The surface that this nanobody covered on large ribosomal subunit protein uL23 from Chthonomonas brought together a charged stretch near the N-terminus, the end of a helix and the C-terminal loop, mixing acidic side chains with aromatic ones.

Target sequence: MRDPHEIIERPLLTEKTNAQAGLNKYHFRVRLDANKFEIAQAIQTIYAHQGVKVLSVNTMRVKGKKRRALVRGGKPGYSPTWKKAIVTTDRPLTLFEGV

Starting nanobody (VHH): DVQLQASGGGSVQAGGSLRLSCVASQNLSEFWSVGWYRQVPGSQRERVALIWFGLTFYAGSVEGRFTISRDNAKNSIYLQMNNLKPEDSAVYYCRARNGRSYWGQGTQVTVSS

Co-folded model of the target and the binder:
């Protein structure tokens, strides 16, 4: 099995995703070639210390957006297509912990 | 476009300590994860330690002995290596990832018994 952190690239933090956290639904950017079973297993591995069980995973492809220039005087570019996963858990999940 | 400069390697006796440093040319706070990997000639590069969105993860062989940390103000990633063993001898690479993966040039660690 591939490294869970190569499968789960980052959590997605928007106002919509914050509202859905109250429903135990969490949004992640994942590898484009990841399937739902890999995603569920990776989340349970990454957050194993919280005892979370993944109840479902829904995936969708997201088309790239026009990006603002990241450097002064640079041209805006288009981000590549990426995959989003919405993961529903059996209990609240803490996505970040301070160290 | 992002450059990582690793340092702090060297030779040390078993039981000793070393601290590796990795300086990024750009803002580390924009990366999704930062980590340390190591490679012995003829083997695949293995993950030693990772910081991913405030969570830390270690290879079982180094847990309790190694500590990864980062300092965003200095754009630096550290690996504190305590109680070193001969099997820890390898080239250590820092990595930063944000959809793309950026690697340091490596720093040699040699642990003698």
């Amino acid at each position: 099995m591939r490294d869970p952190h190569e499968i789960i690239e980052r959590p997605l933090l928007t106002e919509k995703t914050n509202a859905q956290a109250g429903l135990n639904k969490y949004h992640f950017r994942v590898r484009l070639d990841a399937n739902k079973f890999e995603i569920a297993q990776a989340i349970q591995t990454i957050y194993a210390h919280q005892g979370v069980k993944v109840l479902s995973v829904n995936t969708m492809r997201v088309k790239g957006k026009k990006r603002r220039a990241l450097v002064r005087g640079g041209k805006p570019g288009y981000s590549p297509t990426w995959k989003k996963a919405i993961v529903t858990t059996d209990r609240p999940l803490t996505l970040f912990e301070g160290v | 476009d992002v450059q990582l400069q690793a340092s702090g390697g060297g030779s040390v006796q078993a039981g000793g300590s070393l601290r590796l440093s990795c300086v990024a040319s750009q803002n580390l706070s924009e990366f999704w994860s930062v980590g340390w990997y190591r490679q012995v000639p003829g083997s695949q590069r293995e993950r030693v330690a990772l910081i991913w969105f405030g969570l830390t993860f270690y290879a079982g062989s180094v847990e309790g002995r190694f500590t990864i940390s980062r300092d965003n103000a200095k754009n630096s990633i550290y690996l504190q290596m305590n109680n070193l063993k001969p099997e820890d001898s390898a080239v250590y690479y820092c990595r930063a990832r944000n959809g793309r993966s950026y690697w340091g040039q490596g720093t040699q660690v040699t642990v003698s018994s």

Numbering ran sequentially along each chain, without an antibody numbering scheme. All structures and binding changes were computed, reflecting how a model judged each variant's interface, and none was measured.

At the start, the binder's CDR2 supplied most of the packing, with W52 lying against the target's H5, I8, E9, P11, I46 and Y47. W32 of CDR1 rested nearby, while the framework's R47 and arginines in CDR3 paired with the target's D3, E6 and E9. Each variant was built on and compared with the reference, the best design so far, beginning with the starting nanobody.

## Variant 1: positions 95 and 97

Swapping R to F at position 95 and R to L at position 97 was predicted to weaken binding greatly. In CDR3, R95 had formed a salt bridge with the target's E6, while R97 bridged to E6 and E9 and hydrogen-bonded to the H5 backbone. The variant could not be placed reliably. Hydrophobic side chains probably suited this acidic patch poorly, though the swaps' effects could not be separated.

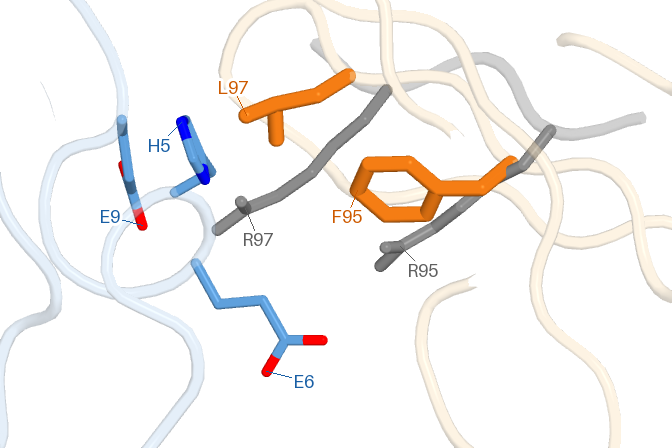
R to F at 95 and R to L at 97 beside target H5, E6 and E9, with old side chains gray, new ones orange and target residues blue. In every panel, a dashed line is a polar contact in that particular model; only those that persist from model to model count as bonds in the text.

## Variant 2: position 97

With R to A at position 97 alone, predicted binding was weaker. No dependable pose emerged, but alanine has neither the reach nor the charge to pair with the target's E6 and E9, suggesting that the arginine had contributed there.

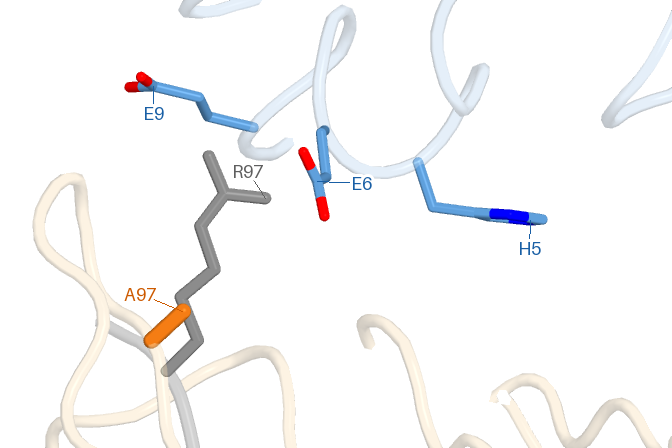
R to A at 97, with target H5, E6 and E9.

## Variant 3: positions 53 and 97

The variant with F to Y at position 53 and R to I at position 97 was expected to be a much weaker binder. F53, in CDR2, had rested against the target's R10, P11 and F96. The new arrangement was uncertain. Losing the charge at 97 was a plausible cause, so the tyrosine's own effect remained unknown.

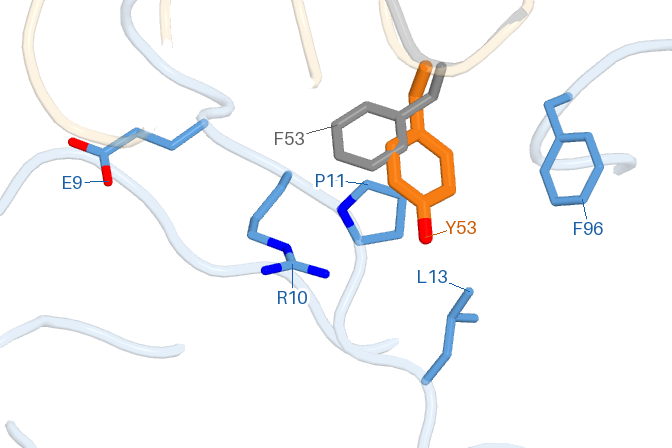
F to Y at 53, with target E9, R10, P11, L13 and F96.

## Variant 4: position 55

L to V at position 55 was predicted to be damaging. This CDR2 leucine had touched the target's Y47 and E97, between the helix and the C-terminal loop. The shorter valine may have fallen short of them, although the model gave no trustworthy pose to confirm it.

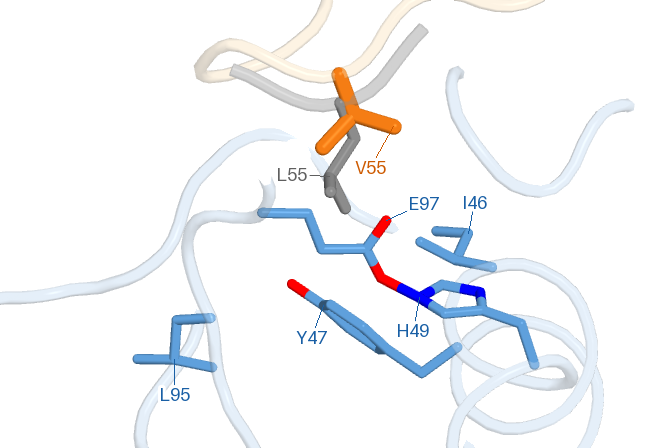
L to V at 55, with target I46, Y47, H49, L95 and E97.

## Variant 5: positions 53 and 54

Together, F to L at position 53 and G to N at position 54 were predicted to be tolerated, with about no change. Leucine kept the target's P11 and F96 but lost R10. Where glycine had only grazed the target's E97, asparagine hydrogen-bonded to its backbone and leaned on F96. The binder's W32 and W52 gained hydrogen bonds to the target backbone, while W52 lost P11. Gains and losses may have cancelled, and the starting design remained the reference.

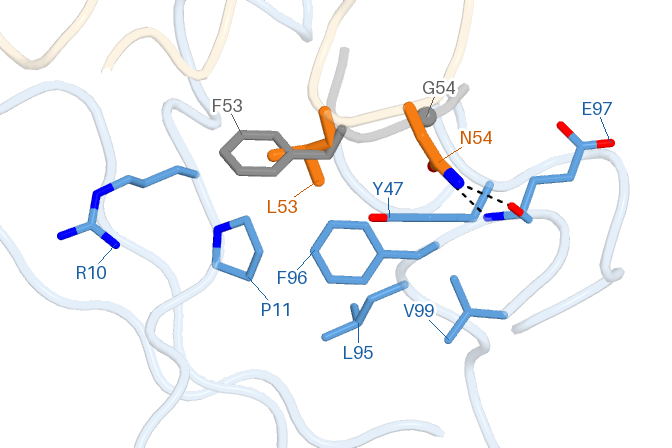
F to L at 53 and G to N at 54, with target R10, P11, Y47, L95, F96, E97 and V99.

## Variant 6: position 32

Predicted binding was far weaker after swapping W to F at position 32. The CDR1 tryptophan had spread across the target's E9, R10 and R29, and its replacement left the complex without a reliable pose. A broad indole can cover the long stems of such charged side chains, and a phenyl ring was probably too small.

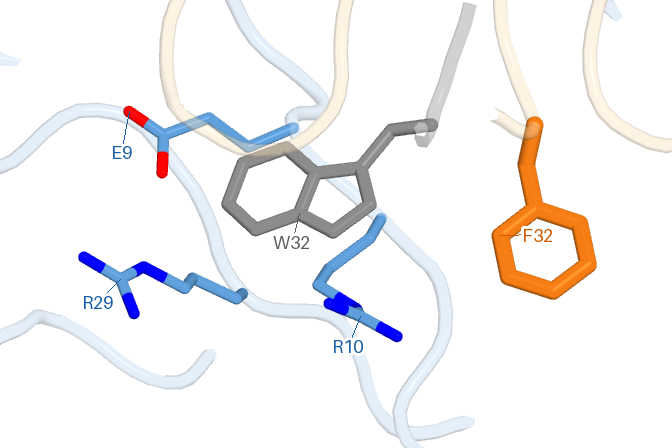
W to F at 32, with target E9, R10 and R29.

## Variant 7: position 55

L to Y at position 55 was predicted to strengthen binding. Tyrosine retained leucine's contacts with the target's Y47 and E97, extended to L95 and F96, and hydrogen-bonded to Q50 and the T94 backbone. The binder's F53 also gained a main-chain hydrogen bond with the target's E97. A ring with a polar tip seemed to suit this site, filling the space between helix and loop and linking to both. This variant became the reference.

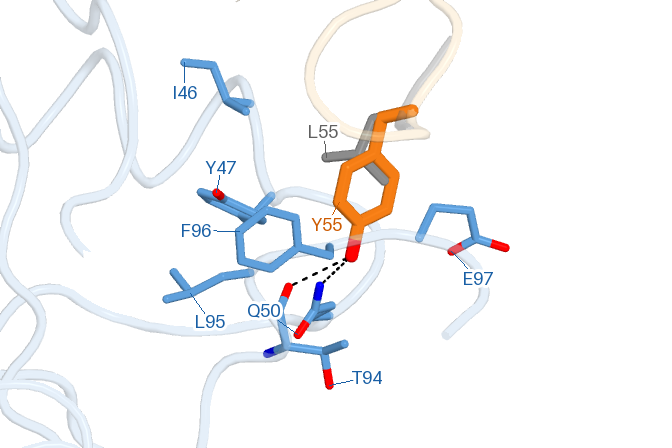
L to Y at 55, with target I46, Y47, Q50, T94, L95, F96 and E97.

## Variant 8: position 54

On the new reference, G to N at position 54 was predicted to be highly damaging. Glycine had made little contact with the target's E97, and the asparagine variant had no credible pose, so contacts did not explain the result. The same swap had been tolerated alongside L53 and L55, suggesting that its effect depended on its CDR2 neighbours.

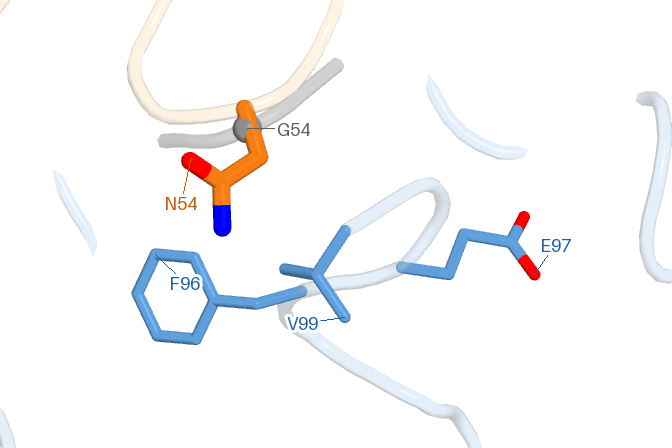
G to N at 54, with target F96, E97 and V99.

## Variant 9: position 32

Swapping W to Y at position 32 gave what was expected to be a weaker binder. Tyrosine still met the target's R10 but no longer E9 or R29. The binder's W52 also lost P11 and its hydrogen bond to the E9 backbone, and the binder's R97 lost its salt bridge to E9. The larger tryptophan apparently helped seat the other loops too.

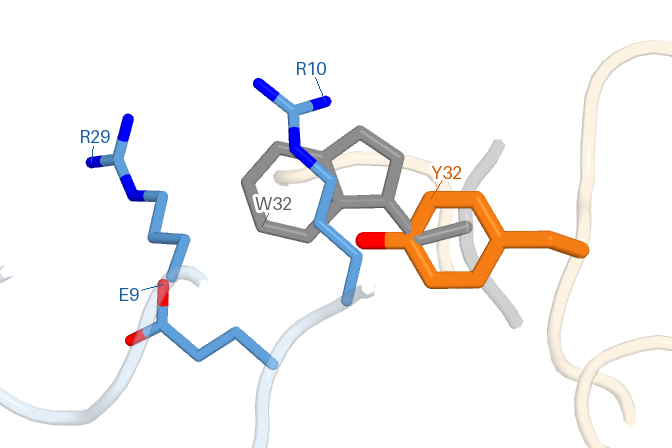
W to Y at 32, with target E9, R10 and R29.

## Variant 10: position 57

F to R at position 57 was predicted to be advantageous. The CDR2 phenylalanine had simply lain against the target's H5 and I46. Arginine still packed against H5 and added hydrogen bonds to it and to the I46 backbone, although the binder's R47 lost its packing with H5. A long hydrogen-bond donor plausibly suited the backbone carbonyl near the helix end. The new reference carried Y55 and R57.

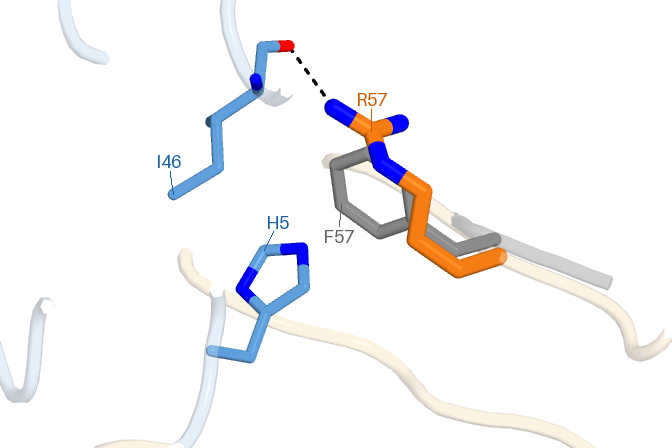
F to R at 57, with target H5 and I46.

## Variant 11: positions 50 and 55

Combining L to Q at position 50 with Y to R at position 55 was predicted to weaken binding sharply. Glutamine only brushed the target's H5, against which the CDR2 leucine had packed. Arginine formed a salt bridge with the target's E97 and contacted I46, but gave up tyrosine's ring packing and hydrogen bonds to Q50 and T94. The binder's F53 and R57 also lost their backbone links to the target. New contacts, including R57 pairing with the target's D3, apparently could not compensate, though neither swap was tested alone.

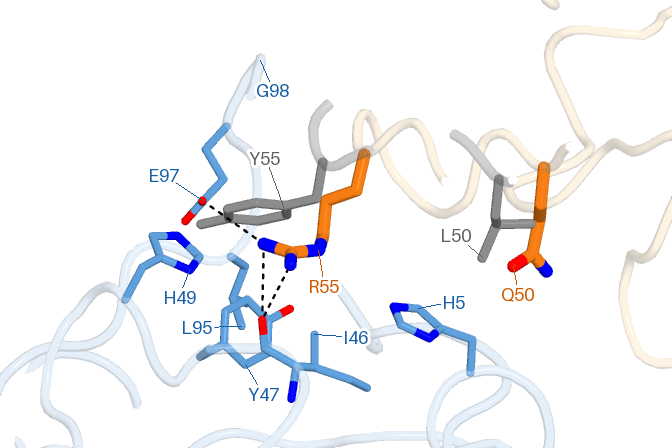
L to Q at 50 and Y to R at 55, with target H5, I46, Y47, H49, L95, E97 and G98.

## Variant 12: position 97

R to M at position 97 made predicted binding much weaker, and the pose was uncertain. Methionine offers much of arginine's length and flexibility but cannot form salt bridges with the target's E6 and E9. This suggested that length without charge was insufficient.

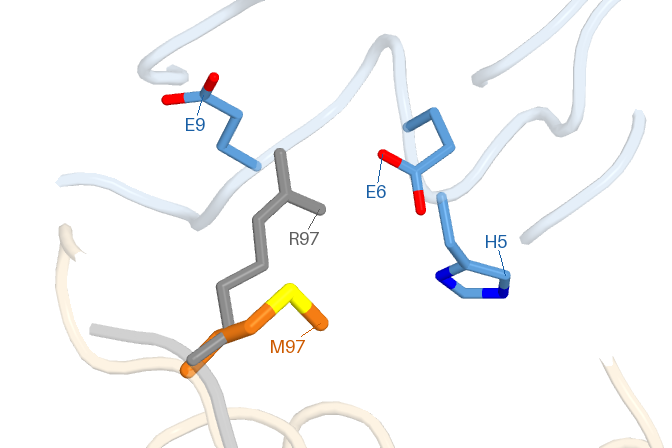
R to M at 97, laid onto the earlier design's pose, with target H5, E6 and E9.

## Variant 13: position 57

With R to H at position 57, the nanobody was expected to be a far weaker binder. Histidine stayed against the target's H5 but lost the hydrogen bonds to H5 and the I46 backbone. Its short, rigid side chain probably could not place a donor where arginine had.

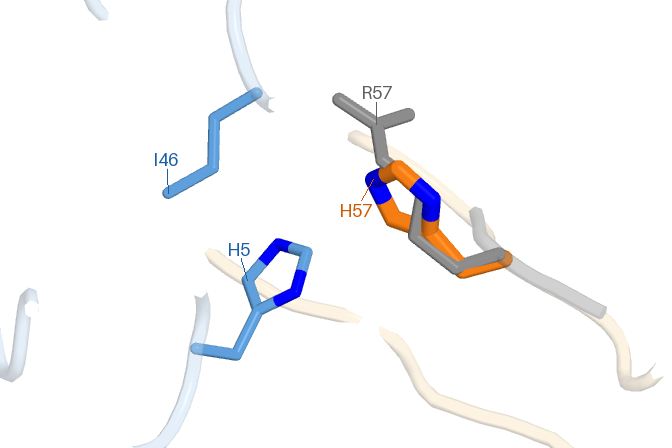
R to H at 57, with target H5 and I46.

## Variant 14: position 57

R to E at position 57 was predicted to weaken binding. Glutamate kept both the packing and a hydrogen bond with the target's H5, which may explain why it cost less than histidine. It lost the link to the I46 backbone, consistent with a carboxylate being unable to donate to a carbonyl.

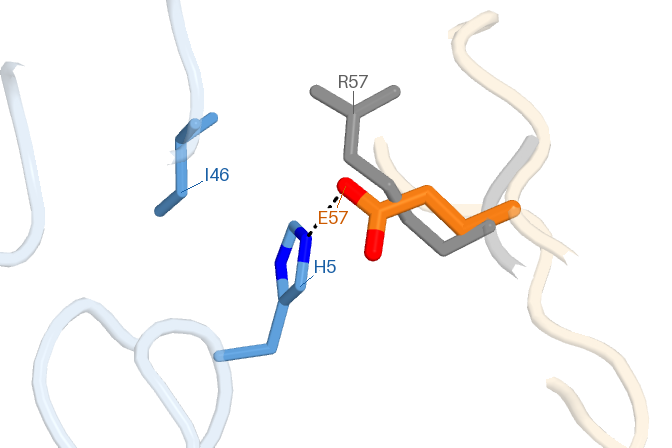
R to E at 57, with target H5 and I46.

## Variant 15: position 97

Swapping R to N at position 97 was predicted to be severely damaging. The contacts with the target's H5, E6 and E9 disappeared. Asparagine instead hydrogen-bonded to the backbone of the target's G98 and touched V99, indicating a different pose. A short, neutral polar group seemed unable to hold CDR3 at the acidic patch.

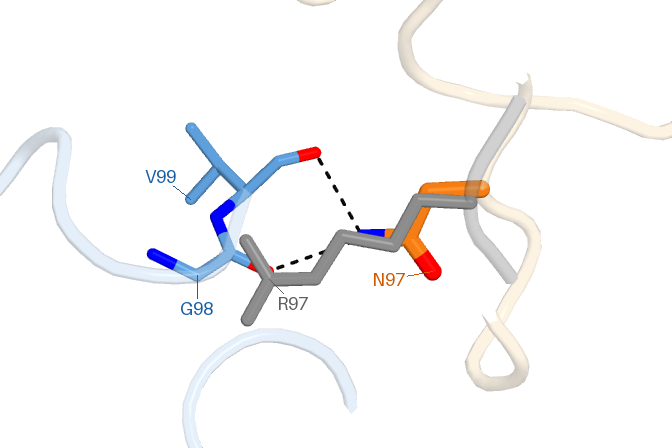
R to N at 97, with the old binder laid onto the new pose and target G98 and V99 drawn.

## Variant 16: positions 97 and 99

Predicted binding was stronger with R to K at position 97 and G to Q at position 99. Lysine kept the salt bridge to the target's E9 but dropped those contacts arginine had made with E6 and the H5 backbone. In CDR3, glutamine only skimmed the target's R29, as glycine had. The contacts did not explain the gain, and neither swap could be credited alone. Both joined Y55 and R57 in the reference.

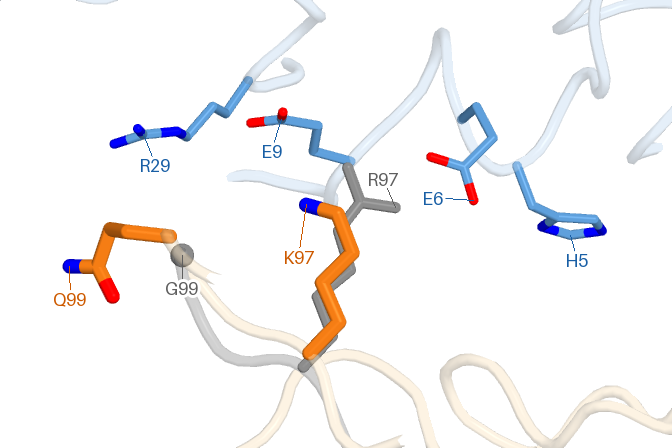
R to K at 97 and G to Q at 99, with target H5, E6, E9 and R29.

## Variant 17: position 32

W to F at position 32, now on the updated reference, was predicted to weaken binding greatly. As before, removing the indole from the target's E9, R10 and R29 left no reliable pose. The swaps accumulated elsewhere did not appear to relieve the need for the larger ring.

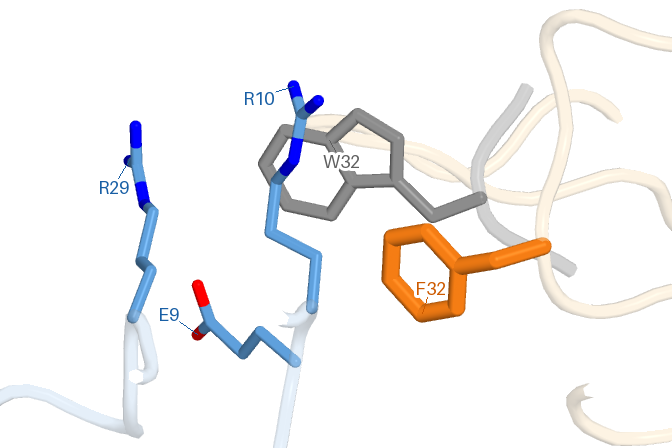
W to F at 32, with target E9, R10 and R29.

## Variant 18: position 55

The Y to T swap at position 55 was expected to make a much weaker binder. Threonine scarcely reached the target's E97 and lost tyrosine's other contacts along the helix and loop. The binder's W52 also came away from the target's I46 and Y47, and F53 lost its main-chain hydrogen bond. A hydroxyl without the ring's bulk and reach was apparently not enough.

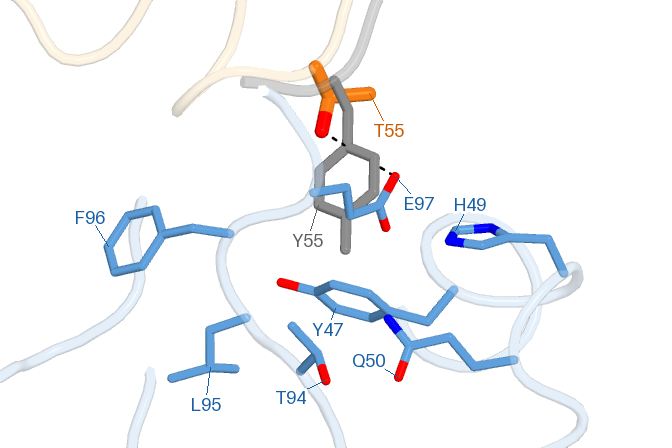
Y to T at 55, with target Y47, H49, Q50, T94, L95, F96 and E97.

## The final design and what the target favored

Variant 16 was the best overall, with a confidently modelled interface and far stronger predicted binding than the start. It carried L to Y at 55, F to R at 57, R to K at 97 and G to Q at 99.

Final sequence: DVQLQASGGGSVQAGGSLRLSCVASQNLSEFWSVGWYRQVPGSQRERVALIWFGYTRYAGSVEGRFTISRDNAKNSIYLQMNNLKPEDSAVYYCRAKNQRSYWGQGTQVTVSS

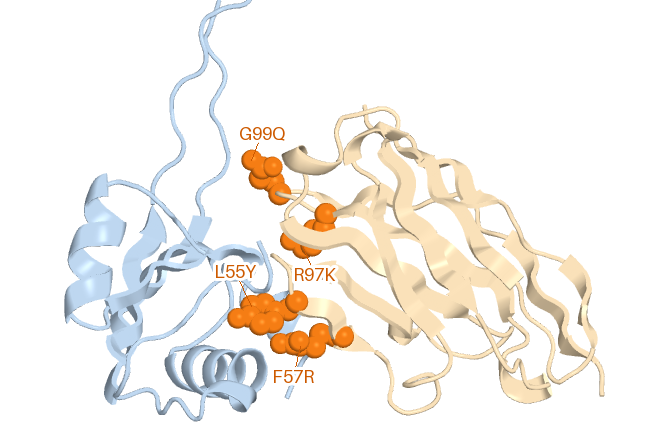
The whole final complex, with the target pale blue, the binder pale orange and side chains that differ from the start as orange spheres.

The predictions favored an aromatic core in the binder: tryptophan at 32 across the target's E9, R10 and R29, and tyrosine at 55 between its helix and C-terminal loop. The binder's W52 lay at the centre but was never swapped, and F53 and L50 added packing but were never varied alone.

Around that core, the predictions favored a long donor, arginine, at binder position 57 to reach the target's H5 and I46 backbone, and a positive charge at 97 facing the target's E9. The binder's R47 and R95 completed the pairing with the target's D3 and E6, though neither was tested alone. The changes to avoid were smaller rings at 32, short side chains at 55, histidine or glutamate at 57, uncharged residues at 97, and asparagine at 54 between F53 and Y55.